# Recognition of a nucleotidyl transferase domain protein by a helical minibinder

The target was a polymerase nucleotidyl transferase domain-containing protein from Actinomycetes, and the sequence used may represent only one domain of it.

Target sequence: MERDTRTPSDEMLERVLRAADYRPSLPLADFASQISALAAKRGIERVRVFGSIVRGEDHFDSDIDLLVSPRPHVDLLDLALFAEEVRVMTGFPVDVVADTSDAPRVIDAAREAVGL

Starting minibinder, 65 residues: SEKSYNNLKAVFLEIADDYPKEEALSMLEWGFKHILKYIKNPESSGISPKEIKELYKEIIAKVKQ

The two are predicted to dock like this:
């Protein structure tokens, strides 16, 4: 069971943050060191950003797209837990992609990805 | 930016118009206090903390009239 901690004041805060153009790039920059530390704890050697944030196109409804370099023992659960930790920290949805695949999406992400 | 400033102003003015004066002041004070927890760096957002504080003064003065 998830408790809804949101109040009418929380809804107001979302309206004002959206109006102020608050967006994922802001907390990502604020928490960069902490996110890197979380990654290291989970065996992730490198964290890069791709997608709308790198292109300067992010907005309040944008996701955080991360390209990560996991060590061999890191599994999908570790990556999912890392993504959730970053989501809780930043307040924005997080998509984590490992750089260990030859998938076209991974190749495209790597072309634009920038270090955290 | 001027766009973000005007957008934020419109939201706060709507609150000021939609609620009794005392409630509007309380909501505005709460909203401004909390947005400043998120908008800390003038270079990386569409509106600076200085602009937010200036807007607060403008809106509060208007509501108190």
């Amino acid at each position: 069971m998830e408790r809804d901690t949101r109040t009418p004041s929380d809804e107001m805060l979302e309206r004002v943050l959206r109006a102020a153009d608050y967006r994922p790039s802001l907390p990502l920059a604020d928490f960069a060191s902490q996110i890197s530390a979380l990654a290291a704890k989970r065996g992730i050697e490198r964290v890069r950003v791709f997608g709308s944030i790198v292109r300067g196109e992010d907005h309040f409804d944008s996701d955080i797209d991360l390209l990560v370099s996991p060590r061999p023992h890191v599994d999908l659960l570790d990556l999912a837990l890392f993504a959730e930790e970053v989501r809780v920290m930043t307040g924005f949805p997080v998509d984590v992609v490992a750089d260990t695949s030859d998938a076209p999406r991974v190749i495209d992400a790597a072309r634009e990805a920038v270090g955290l | 930016s001027e766009k973000s400033y005007n957008n934020l102003k419109a939201v706060f003015l709507e609150i000021a118009d939609d609620y009794p004066k005392e409630e509007a002041l309380s909501m505005l004070e709460w909203g401004f206090k909390h947005i400043l927890k998120y908008i800390k760096n003038p270079e990386s957002s569409g509106i600076s903390p200085k602009e937010i504080k200036e807007l607060y003064k403008e809106i509060i003065a208007k509501v108190k009239q």

The site lay near the target's N-terminus. There a helix presented the nonpolar M12, L13, V16, L17, A19 and A20 beside the charged R15, and led into a loop bearing D21, Y22 and R23, with L26 and D30 beyond. The binder covered this surface with its first and second helices and the loop that followed them.

All structures and binding outcomes described here were computed, and none was measured. Each variant was compared with the reference, the best design up to that point, which was initially the starting sequence.

## The nonpolar helical face and its borders

With L8→G and G31→R, interaction with the target was predicted to be disfavoured. In the reference, L8 on the first helix rested against target V16 and A19, while G31 on the second only grazed target M12. The variant could not be placed reliably on the target. Glycine may have removed useful packing, or arginine may have crowded a nonpolar patch, and neither was kept.

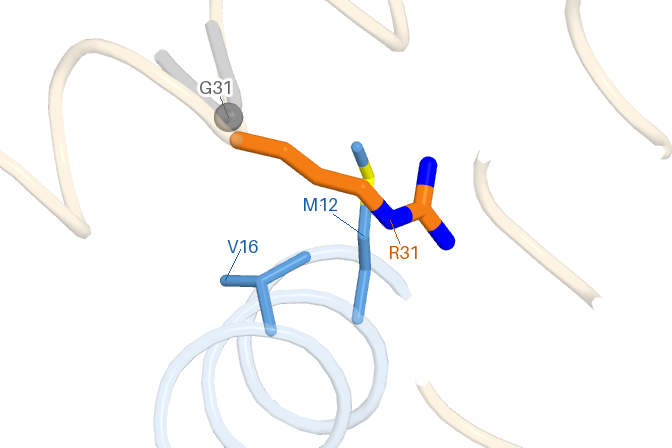
G31→R overlaid on the reference pose, with the old residue in gray, the new side chain in orange and target M12 and V16 in blue. Each close-up shows one of several predicted models, with close polar atoms joined by dashes; the text follows the consensus of the predictions, so the two can differ.

The variant with L8→Y and I47→M gave a predicted loss of affinity and was dropped. Binder L8 had covered target V16 and A19, and I47, in the binder's loop, had lain against target A20. No dependable binding geometry emerged. A bulky phenol or a flexible methionine might fit this surface less well than the branched aliphatic groups they displaced.

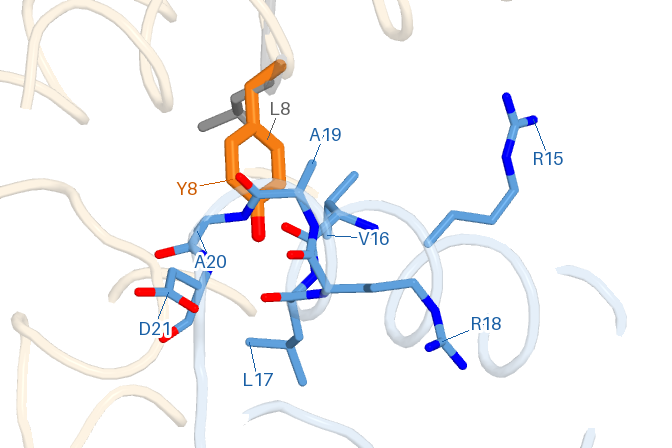
L8→Y superimposed on the reference pose, beside target residues R15 through D21.

F12→I with I47→F likely made a looser binder, according to the prediction, and the reference stood. The ring of F12, on the first helix, had spanned target M12 and V16, while I47 met target A20. The new contacts were uncertain. Both positions remained hydrophobic, which suggests that size and shape mattered at one or both.

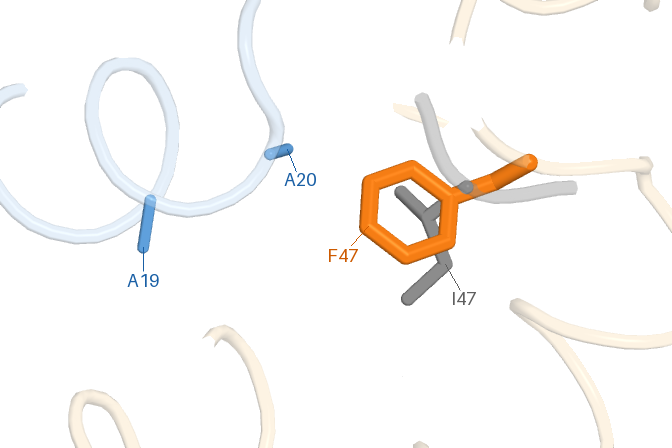
I47→F beside target A19 and A20.

The modelled complex with V11→D and I35→L was less tightly bound than the reference, which was retained. V11 on the first helix had leaned on target R15, and I35 on the second on target V16. Aspartate could in principle pair with arginine, but there was no trustworthy arrangement to show it doing so. The cost of partly burying a carboxylate is one possible explanation.

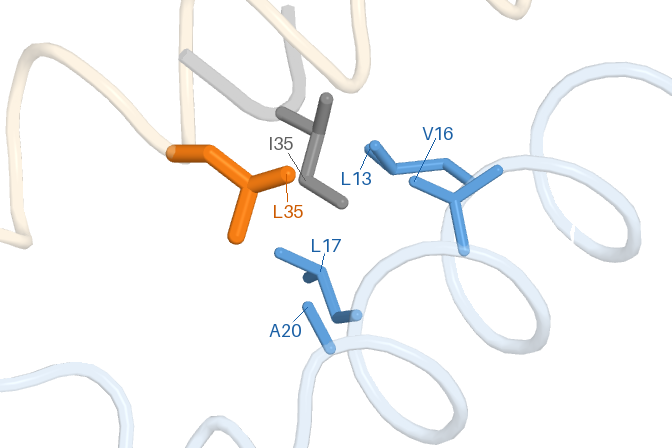
I35→L among target L13, V16, L17 and A20.

With M27→I and G46→Q in place, the binder was expected to bind worse, and the pair was set aside. M27 on the second helix had met target M12, whereas G46 in the loop only skirted target A20, D21 and R23. The variant's position remained unresolved. Isoleucine may have lacked methionine's reach, although the added glutamine could equally have been responsible.

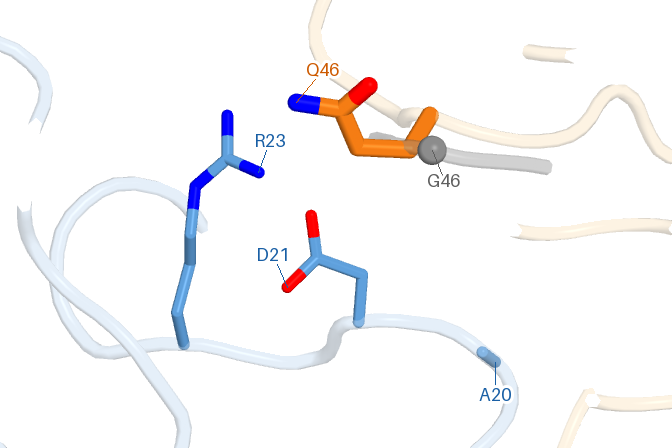
G46→Q near target A20, D21 and R23.

Under G46→K and I47→K, the computed interaction was disfavoured, so the reference was unchanged. These neighbouring loop replacements put positive charge near target D21 and R23 and removed the isoleucine that had covered target A20. No convincing complex was obtained, but a charged side chain would plausibly be a poor partner for alanine's methyl group.

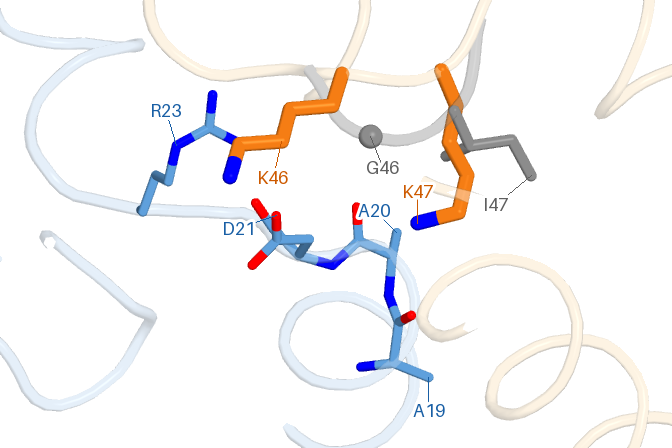
G46→K and I47→K overlaid on the reference pose, with target A19, A20, D21 and R23.

## The flanks at target L13 and R15

L28→M with Y38→W brought a predicted affinity loss and was not carried forward. On the second helix, L28 had only brushed target M12, while Y38 lay across target L13, L17 and Y22. The larger indole may have been hard to accommodate, though the lack of a reliable bound structure left this conjectural.

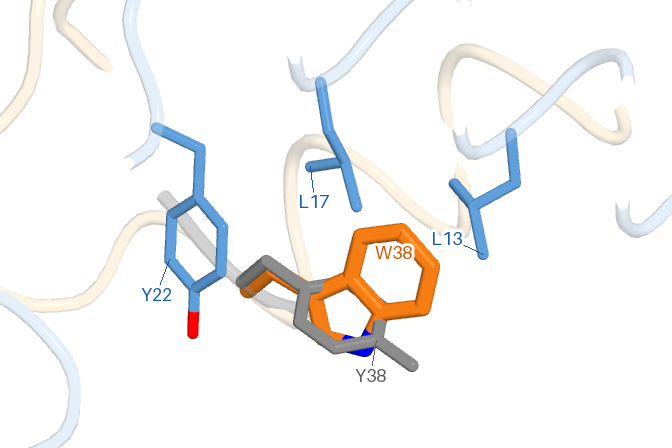
Y38→W superimposed on the reference pose, with target L13, L17 and Y22.

W30→Y and S45→Y were predicted to make the binder looser, and both were discarded. W30 on the second helix had covered target S9 and L13, and S45 in the loop had touched target L26. Where the tyrosines would sit could not be established. Lost surface at position 30 and excess bulk at position 45 were both possible causes.

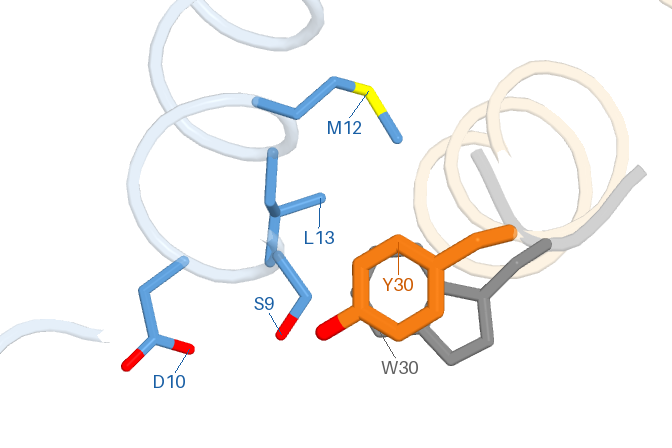
W30→Y beside target S9, D10, M12 and L13.

The variant carrying E14→Q and L28→V bound less tightly in the model, and the reference stayed. E14 on the first helix had formed a salt bridge with target R15, while L28 was at the margin of target M12. Neutral glutamine cannot preserve an ion pair, which offered a reasonable explanation, although the variant had no well-defined placement and valine may have contributed.

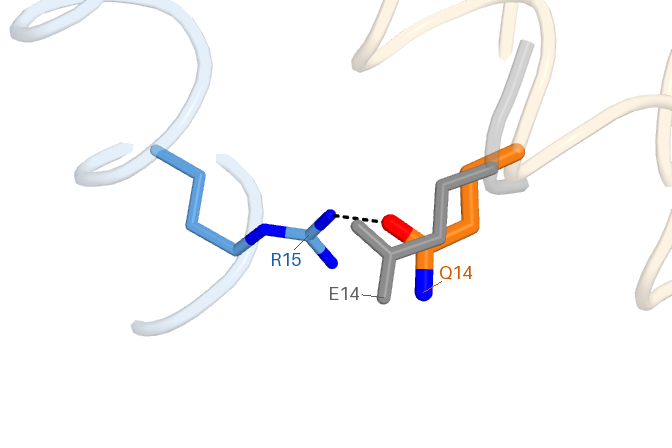
E14→Q next to target R15.

With N7→I and G46→H in place, the prediction was for poorer binding, and neither was adopted. N7 on the first helix had rested on target A19, and G46 had lain lightly against target A20, D21 and R23. Isoleucine would seem a suitable neighbour for alanine, but no credible geometry was found, and the old contacts did not explain the result.

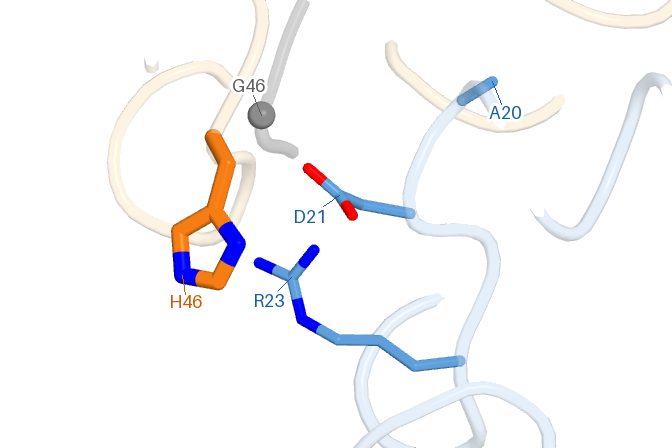
G46→H near target A20, D21 and R23.

Under I15→E and Y38→R, interaction with the target was predicted to be favoured. On the first helix, E15 preserved isoleucine's packing against target M12 and added a salt bridge to target R15. R38 retained tyrosine's contacts with target L17 and Y22 but gave up target L13. Elsewhere, binder V11 reached target V16, binder S44 reached target L26, and binder I39 drew away from target Y22.

Long charged side chains can pack through their methylene groups while leaving their tips exposed, which may explain why both were accommodated. Their contributions could not be separated, and the variant became the reference.

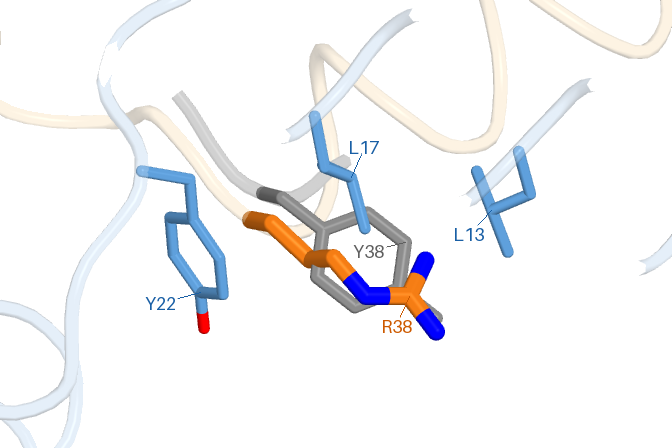
Y38→R beside target L13, L17 and Y22.

## The second helix and the adjoining loop

I35→L with G46→K produced a predicted affinity gain, and both were carried forward. Leucine sat against target V16 as isoleucine had. Where glycine had scarcely reached target A20 and D21, lysine lay against D21 and formed a salt bridge with it, although binder S44 lost its packing on target L26.

The ion pair was an attractive explanation, but no variant isolated it. Each replacement had appeared earlier in a disfavoured pair, with V11→D and I47→K respectively. Those partners, or the different background, may have accounted for the earlier losses.

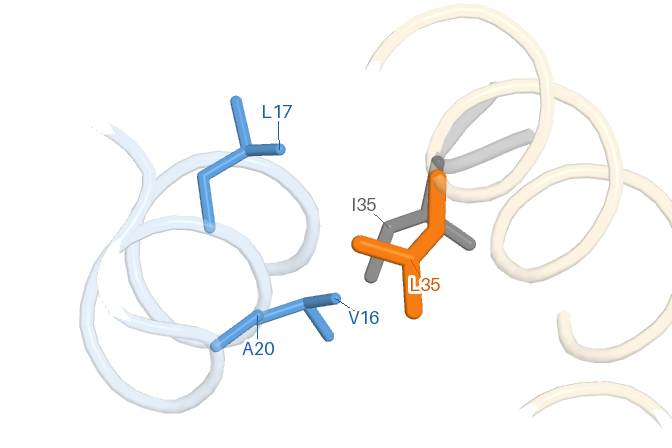
I35→L among target V16, L17 and A20.

H34→E and S44→T likely made a tighter binder, as modelled, and entered the reference. On the second helix, H34 had hardly met target L13, whereas E34 settled against it. In the loop, T44 kept serine's backbone hydrogen bond with target R23. The benefit may have come from the added packing, or from branched threonine steadying the loop.

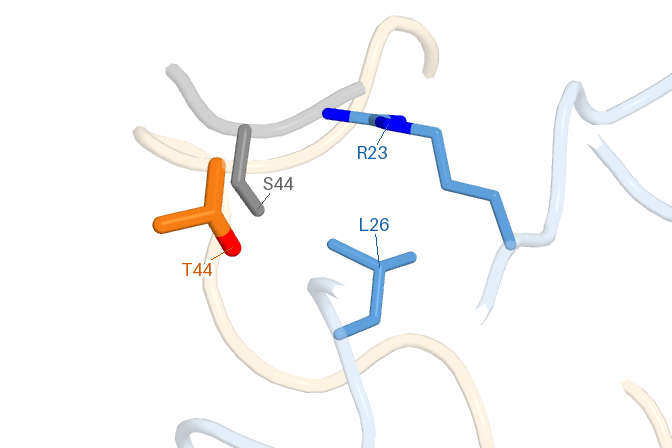
S44→T near target R23 and L26.

The complex with R38→K and K40→A was computed to be less tightly bound, so R38 and K40 stayed. K38 met target L17 and Y22 just as arginine had. In the loop, K40 had made glancing contact with target D30, and alanine made no lasting contact at all. These small changes explained little, though the flat guanidinium group or a weak attraction to target D30 may have been useful.

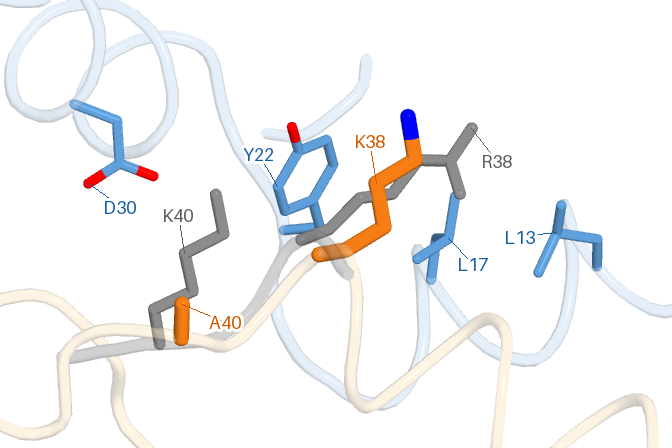
R38→K and K40→A with target L13, L17, Y22 and D30.

## The surface around target M12 and V16

With L8→F and V11→D in place, the binder was expected to bind far worse, and the variant was rejected. L8 had lain against target V16 and A19, and V11 against target R15 and V16. The variant could not be positioned with any assurance. Every variant altering either position had lost ground, suggesting that this stretch preferred modest aliphatic groups, although neither position was changed alone.

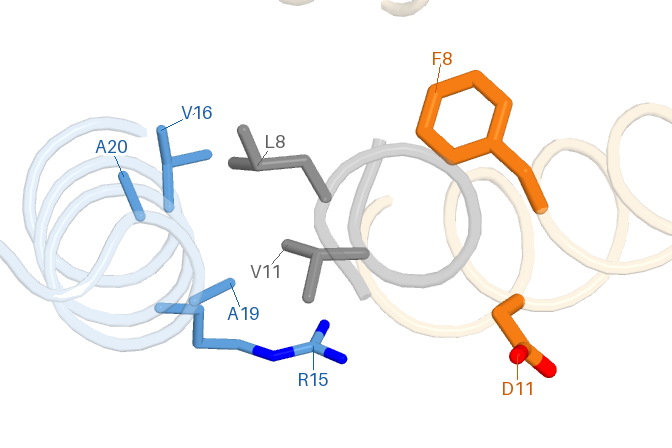
L8→F and V11→D overlaid on the reference pose, with target R15, V16, A19 and A20.

Under E15→I and G31→N, the predicted interaction was favoured, and this variant became the reference. The restored I15 remained against target M12 but surrendered the salt bridge to target R15. N31 reached target V16, where glycine had only skimmed target M12. Along the first helix, N7 gained contact with target A19 as L8 lost it, and V11 withdrew from target R15 and V16.

The salt bridge at position 15 was therefore dispensable in this setting. Filling the space beside target V16 may have outweighed its loss, or isoleucine may have suited target M12 better all along.

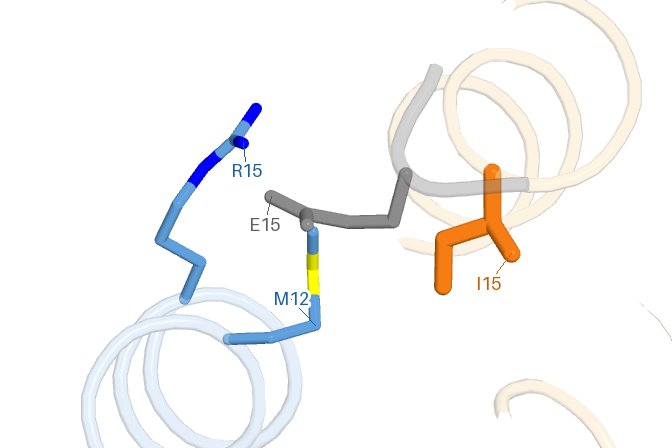
E15→I beside target M12 and R15.

L35→M with I39→W left predicted affinity about level, and the reference was kept. Methionine preserved leucine's contact with target V16. In the loop, I39 had been only marginally in touch with target A20, Y22 and L26, while tryptophan packed against all of them and target L17. The broader contact brought no clear advantage, for reasons the contacts did not reveal.

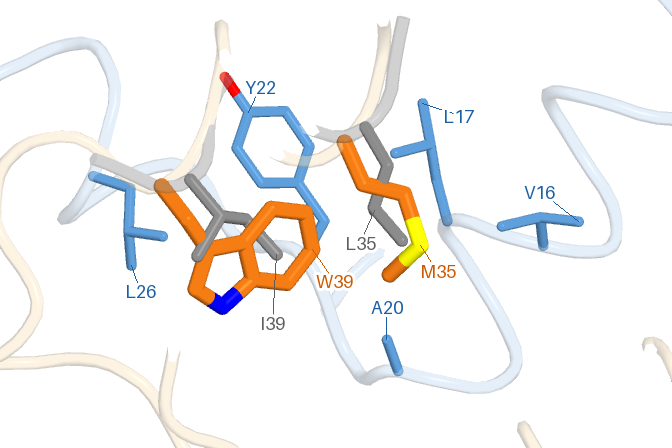
I39→W and L35→M with target V16, L17, A20, Y22 and L26.

Y19→N and N31→M were predicted to loosen binding and were not retained. Y19, in a binder loop, had brushed target M12, whereas asparagine made no consistent contact. M31 kept the contact with target V16 and extended to target P8. Binder L8 gained packing on target A19 and A20, and binder V11 on target R15, but binder N7 left target A19 and binder E34 left target L13. The longer methionine may have shifted the helices unfavourably, or the tyrosine may have supported the binder's fold.

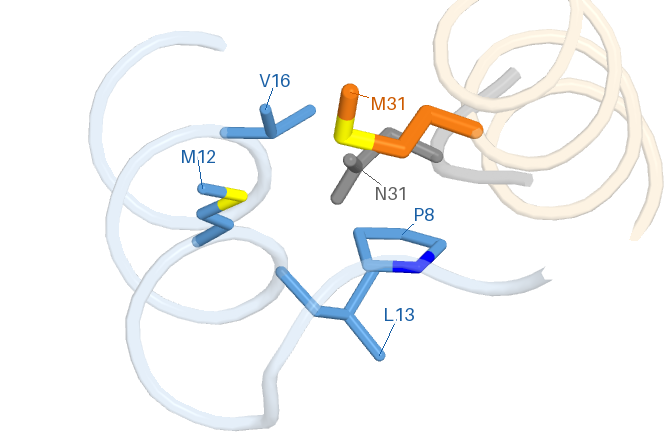
N31→M among target P8, M12, L13 and V16.

## The interface as a whole

The best design overall carried G31→N, H34→E, I35→L, Y38→R, S44→T and G46→K, with position 15 back at isoleucine. It was predicted to bind far better than the starting design, and its interface was modelled with confidence.

Final sequence: SEKSYNNLKAVFLEIADDYPKEEALSMLEWNFKELLKRIKNPETSKISPKEIKELYKEIIAKVKQ

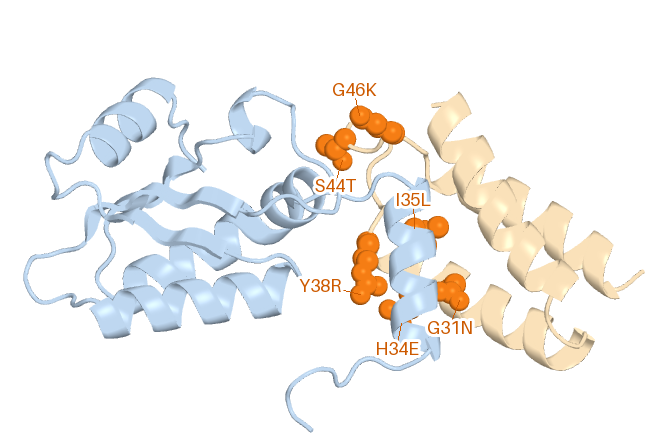
The whole final complex, with the target in pale blue, the binder in pale orange and side chains that differ from the start as orange spheres.

The predictions favoured a largely nonpolar cover for the target helix: binder I15 and M27 on target M12, aromatic W30 on target L13, F12 and L35 on target V16, and I47 on target A20. Compact amides fitted alongside, with binder N7 on target A19 and N31 on target V16. Longer charged side chains also supplied packing, with binder E34 on target L13 and R38 on target L17 and Y22. At the margins, the favoured design paired acidic E14 with target R15 and basic K46 with target D21, despite the nearby positive charge of target R23, to which binder T44 was linked by a backbone hydrogen bond.

The predictions argued against glycine or an aromatic ring at binder position 8, aspartate at 11, and methionine, phenylalanine or lysine at 47. More tentatively, they disfavoured long side chains at 31 and loss of the charge at 14. Because replacements always came in pairs, these preferences remained inferences about combinations, and their common theme was closely fitted packing with complementary charges at its edge.